User: What surface does this nanobody cover on its target, a DUF4426 domain-containing protein from Pseudomonadaceae?

Target: MKNLLTAVLAACLSFALPAQAEQAKQLGDYKVHYSAFNSTFLQPDTAAATGLVRGKQTGVLNIAVQKDGKAVAAIVGGEAKDLLSKVQPLTFKEIREGEAVYYLAQFTHDKRETLTFTVRVQGIGDDAVQQFTFNQEFFAAE

Starting nanobody: QVQLQESGGGLVQPGGSLRLSCAASGTIDILSWMGWYRQAPGKERELVASILSPLLRLYAESVEGRFTISRDNVKNTLYLQMNSLKPEDTAMYYCRDEYEGSWGQGTQVTVSS

Predicted complex (target, then binder):
């Protein structure tokens, strides 16, 4: 039992690092890339060009959908939920750059907060909507 | 798994410039974020800049306006142009493929009089 307790404490300390980490989820024939980050990491010109607002407690969720190694358009929806199950619906904006297609949504977070995201994806022409969840901790930008 | 190799580090004076390169051993997914991280002695590794596309580029506040990240998807190479270097930029710099989780071995940047 003693080694498990030490490992848990070490893992908790690792949460303090502000890092951008990309993840991907396989949903049937689709691979869905997701990344969430503080909006202050965006340069002001980029935020303006994408219609995003920079804020110390404002985050951005990026979703990109891939099929057969290629970016594809999809219907993307979702929400962020705090520890008290308070829900923020996410409104995704489609961005196209060459062959890339991705979706951006903004959300707010407290000074230090873990949010649970539910992401729903429906491929163009599909009947089914598929979803996944992930958790991420955010800190107010300095 | 893609292998990453950094280059371009060195010793420079404050106010100087360096350009870091990160060559990938294979094709990097155009939907994968690529990032530069740094670790100074006695400090934790931190994100410096990350790029998905020319429109989606992220910068740590400490380097905003001084550093420029870019990627060449034909050459599978990531770049970091570092201008107006300060002593506090001294660190080992690492390239990362955020989707695969791969790291390079690092290249040292030292900013000293």
């Amino acid at each position: 039992m003693k080694n498990l307790l030490t490992a848990v404490l070490a893992a908790c300390l690792s949460f303090a690092l502000p890092a951008q980490a990309e993840q991907a989820k396989q949903l049937g024939d689709y691979k869905v890339h997701y990344s969430a980050f503080n909006s202050t990491f965006l340069q002001p010109d980029t935020a303006a060009a994408t219609g995003l607002v920079r804020g110390k407690q404002t985050g951005v969720l990026n979703i990109a959908v891939q099929k057969d190694g290629k970016a594809v358009a999809a219907i993307v929806g979702g929400e962020a939920k705090d520890l008290l199950s308070k829900v923020q619906p996410l409104t995704f904006k489609e961005i196209r750059e060459g062959e890339a297609v991705y979706y951006l949504a903004q959300f707010t977070h407290d000074k230090r907060e873990t949010l649970t995201f539910t992401v729903r994806v429906q491929g163009i022409g599909d009947d089914a909507v598929q979803q996944f969840t992930f958790n991420q901790e955010f800190f107010a930008a300095e | 798994q893609v292998q990453l190799q950094e280059s371009g580090g060195g010793l420079v004076q404050p106010g100087g410039s360096l350009r870091l390169s990160c060559a990938a051993s294979g094709t990097i997914d155009i939907l994968s974020w690529m990032g530069w991280y740094r670790q100074a002695p006695g400090k934790e590794r931190e994100l410096v800049a990350s790029i998905l596309s020319p429109l989606l580029r992220l910068y740590a506040e400490s380097v905003e306006g001084r550093f420029t990240i870019s990627r060449d998807n034909v050459k599978n190479t990531l770049y970091l142009q570092m201008n107006s270097l300060k002593p506090e930029d001294t660190a080992m710099y690492y390239c990362r493929d955020e989707y695969e989780g791969s790291w390079g071995q690092g290249t040292q940047v030292t900013v000293s009089s």

Expert: It covers a face of strands bearing the target's Phe37, Asn62, Glu97 and Tyr102, a partly helical stretch from Phe41 to Thr50, and a loop around Gln20. Numbering runs sequentially along each chain, without an antibody scheme. All structures and binding effects here are computed, and none has been tested experimentally.

User: What does the binder's Pro54 to Gly do in CDR2?

Expert: Predicted binding is weaker. Proline only grazes the target's Glu97, whereas glycine makes a backbone hydrogen bond to it. However, the binder's Ser53 loses its bond to the target's Tyr102, and a more flexible loop may also carry a cost.

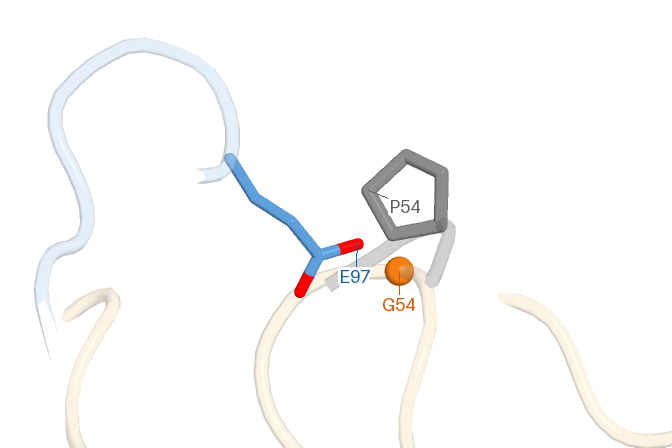
Pro54 to Gly beside Glu97, with the old side chain gray, the new one orange and target residues blue. Dashes in these pictures mark polar contacts in a single prediction; the description keeps to bonds found in a majority of the models.

User: And Ser50 to Tyr, also in CDR2?

Expert: This mutant is predicted to bind much worse. Serine brushes the target's Gln20, and tyrosine merely brushes Pro18. Hydrogen bonds to the target's Asn62 and Phe41 disappear elsewhere, suggesting that the bulky ring displaces the binder.

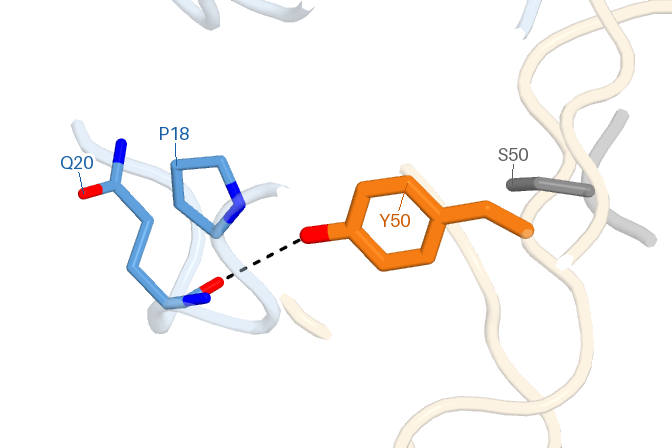
Ser50 to Tyr near the target's Pro18 and Gln20.

User: What about Tyr59 to Gln in CDR2?

Expert: Predicted binding is stronger, and this becomes the working design. Both residues bond to the backbone of the target's Phe41 and rest against Gln43, but glutamine adds a hydrogen bond to Gln43. The binder's Arg57 also gains bonds to Gln43, so the slimmer amide may let these segments fit more closely.

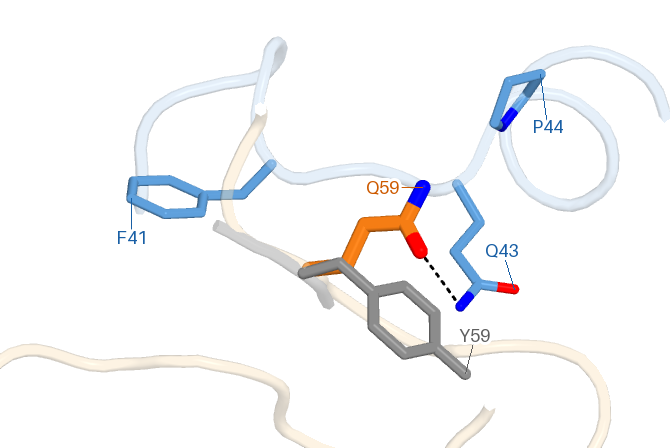
Tyr59 to Gln beside the target's Phe41, Gln43 and Pro44.

User: Suppose CDR2 takes Ser53 to Asn, Leu55 to Ile and Leu58 to Ile together?

Expert: Predicted binding is far weaker, with no reliable docked arrangement. Beforehand, Ser53 bonds to the target's Glu97 and Tyr102, Leu55 lies against Thr50 and Glu97, and Leu58 meets Phe37, Phe41 and Leu42. Isoleucine's branching near the backbone might disturb that fit, but no single mutation can be blamed.

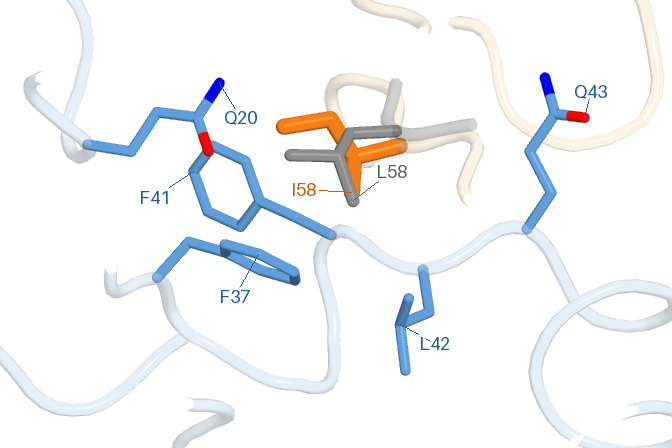
Leu58 to Ile near the target's Phe37, Phe41 and Leu42.

User: How does Arg57 to Asp fare in that loop?

Expert: It is predicted to bind much worse. Arginine forms a salt bridge with the target's Asp45 and pairs backbones with Gln43. Aspartate hydrogen bonds to Gln43 and Thr46 but loses both of those interactions, and its negative charge probably repels Asp45.

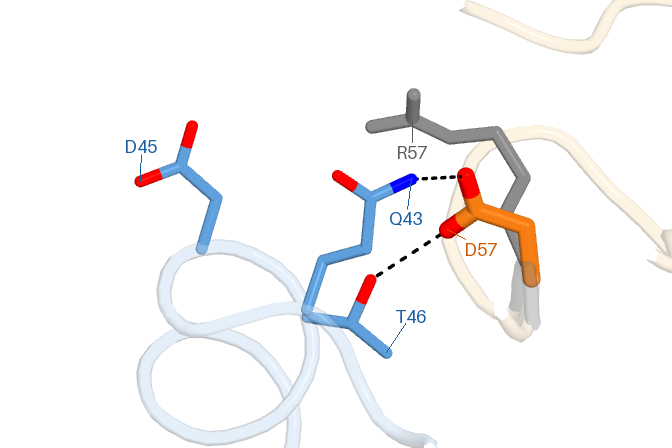
Arg57 to Asp beside the target's Gln43, Asp45 and Thr46.

User: In CDR1, what happens with Trp33 to Gln?

Expert: Predicted binding becomes much weaker. Tryptophan lies on the target's Ser35 and Phe37 and bonds to Asn62. Glutamine instead bonds to Gln20, Glu22 and Ser35, which apparently cannot replace a broad aromatic surface against Phe37.

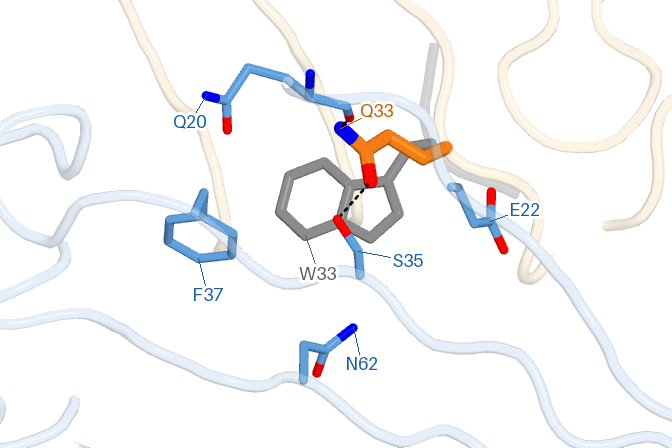
Trp33 to Gln among the target's Gln20, Glu22, Ser35, Phe37 and Asn62.

User: What about Ser53 to Ala?

Expert: The mutant is predicted to bind better and becomes the working design. Serine's hydrogen bonds to the target's Glu97 and Tyr102 give way to simple packing against Glu97. Those bonds may not repay the cost of stripping water from the hydroxyl.

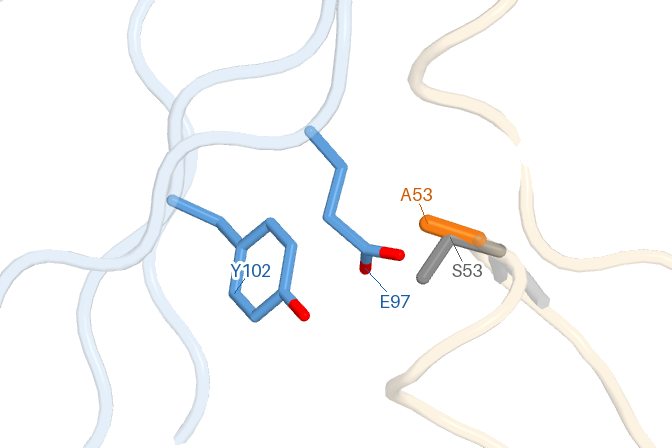
Ser53 to Ala beside the target's Glu97 and Tyr102.

User: And reverting with Gln59 to Tyr?

Expert: Predicted binding is weaker. Tyrosine keeps the backbone bond to the target's Phe41 but loses the hydrogen bond to Gln43, and the binder's Arg57 loses its backbone pairing there. Glutamine is thus favored with either serine or alanine at binder position 53.

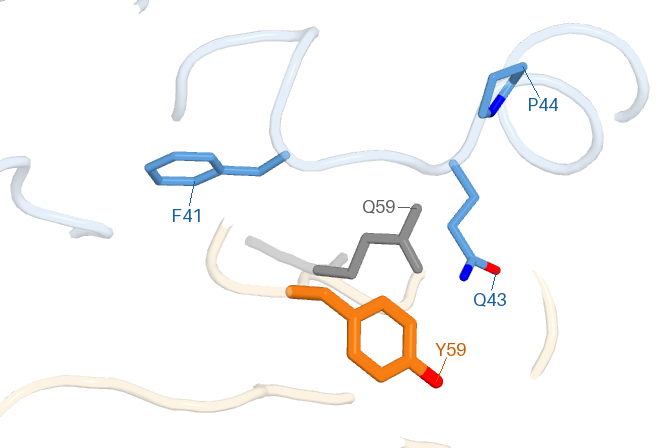
Gln59 to Tyr beside the target's Phe41, Gln43 and Pro44.

User: What does Glu98 to Val do in CDR3?

Expert: It is predicted to bind far worse. Glutamate rests against the target's Gln20, while valine scarcely reaches Gln23. The binder's Leu31 and Trp33 also lose packing, so a short, branched, nonpolar residue beside this polar loop may unsettle CDR1 too.

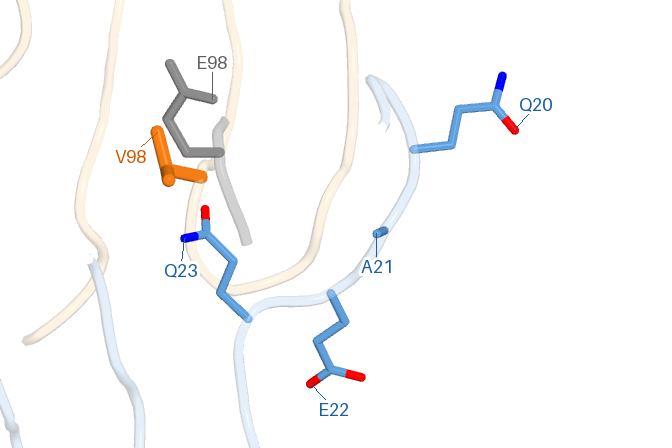
Glu98 to Val along the target's Gln20 to Gln23 loop.

User: How about Ser50 to Arg?

Expert: Predicted binding is weaker. In the working design, serine sits against the target's Gln20. Arginine hardly touches it, and the binder's Trp33 loses contact with it too. Together with the tyrosine result, this suggests little room here.

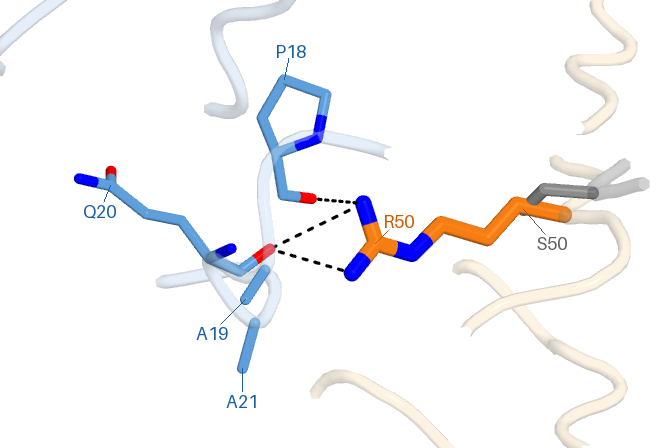
Ser50 to Arg near the target's Pro18 to Ala21 stretch.

User: What if Pro54 to Gly, Arg57 to Lys and Glu100 to Ala come together?

Expert: Predicted binding is stronger, and all three enter the working design. Gly54 gains a backbone bond to the target's Glu97. Lys57 retains the Asp45 salt bridge and Gln43 backbone pairing, drops the other Gln43 bond and adds a backbone bond to Thr46. The binder's position 100, in CDR3, has no lasting target contact either way. Credit cannot be assigned, especially as glycine alone was unfavorable in the starting design.

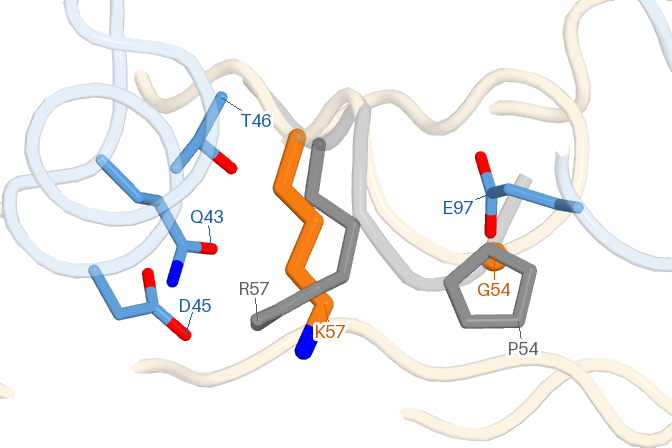
Arg57 to Lys and Pro54 to Gly near the target's Gln43, Asp45, Thr46 and Glu97.

User: And Leu52 to Pro in CDR2?

Expert: This one is predicted to bind much worse. Leucine leans on the target's Tyr102, whereas proline only skims Ser35 and Asn62. The binder's Gly54 bond to Glu97 and Lys57 salt bridge also vanish, suggesting that proline distorts the loop.

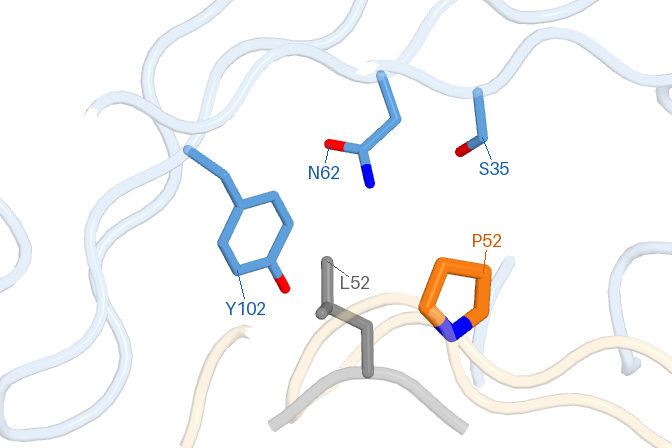
Leu52 to Pro near the target's Ser35, Asn62 and Tyr102.

User: What does Lys57 to Arg do?

Expert: Predicted binding is about the same, so lysine stays. Arginine adds a hydrogen bond to the target's Gln43, but both reach Asp45 and make the same backbone bonds. The shared positive charge seems to matter most.

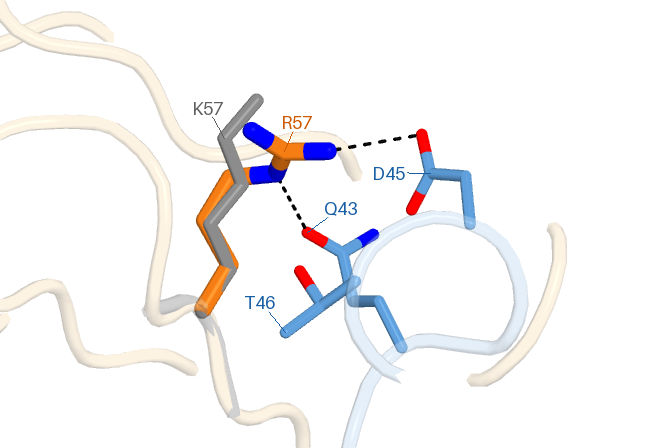
Lys57 to Arg beside the target's Gln43, Asp45 and Thr46.

User: And Gly54 to Asn?

Expert: It is predicted to bind about as well, and glycine stays. Both bond to the target's Glu97 through their backbone, which may explain why adding this side chain matters little.

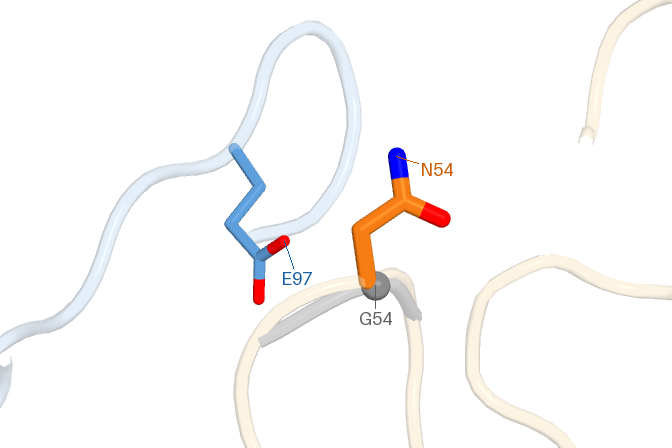
Gly54 to Asn beside the target's Glu97.

User: What about Tyr99 to Asn in CDR3?

Expert: Predicted binding is essentially unchanged, and tyrosine is kept. Tyrosine touches the target's Glu22 and His33, asparagine only Glu22, so the ring's contact with His33 appears dispensable.

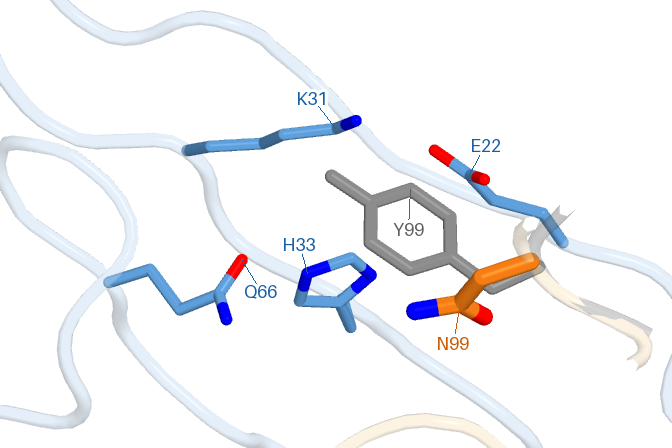
Tyr99 to Asn near the target's Glu22, Lys31, His33 and Gln66.

User: How does Leu52 to Ala fare?

Expert: The mutant is predicted to bind worse. Alanine still touches the target's Tyr102, and the binder's Leu31 gains contact there, but its Trp33 loses packing against the target's Gln20 and Phe37. Leucine's bulk may help hold neighboring side chains in place.

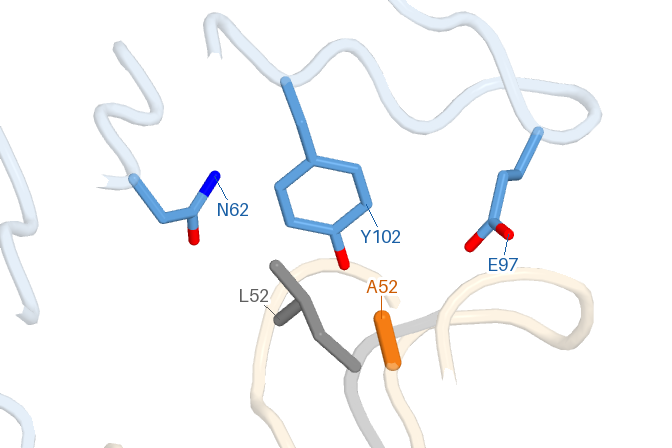
Leu52 to Ala near the target's Asn62, Glu97 and Tyr102.

User: Which design comes out best overall?

Expert: The one carrying Ser53 to Ala, Pro54 to Gly, Arg57 to Lys, Tyr59 to Gln and Glu100 to Ala. It is predicted to bind far better than the start, with a confidently modeled interface.

Final nanobody: QVQLQESGGGLVQPGGSLRLSCAASGTIDILSWMGWYRQAPGKERELVASILAGLLKLQAESVEGRFTISRDNVKNTLYLQMNSLKPEDTAMYYCRDEYAGSWGQGTQVTVSS

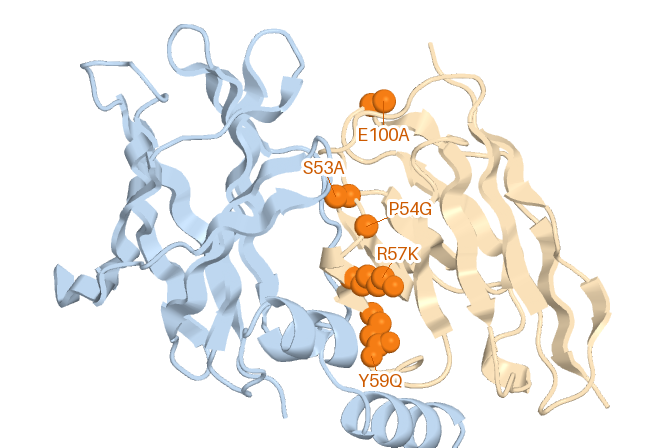
The final complex, with the target pale blue, the binder pale orange and side chains that differ from the start as orange spheres.

User: So what does this target want from a binder?

Expert: The predictions favor large hydrophobic residues on its strands: the binder's Trp33 against the target's Phe37, and Leu52 against Tyr102. The binder's Leu31, Leu55, Leu56 and Leu58 extend that packing, though none is tested alone. Along the target's Phe41 to Thr46 stretch, they favor backbone pairing, glutamine at binder position 59 facing Gln43, and lysine or arginine at 57 facing Asp45.

Elsewhere on the binder, they favor small residues at 50 and 53, with alanine ahead of serine at 53, and glutamate over valine at 98. Asparagine is tolerated at 54 and 99. They disfavor bulk at 50, proline or alanine at 52, negative charge at 57, and trading the ring at 33 for glutamine's hydrogen bonds.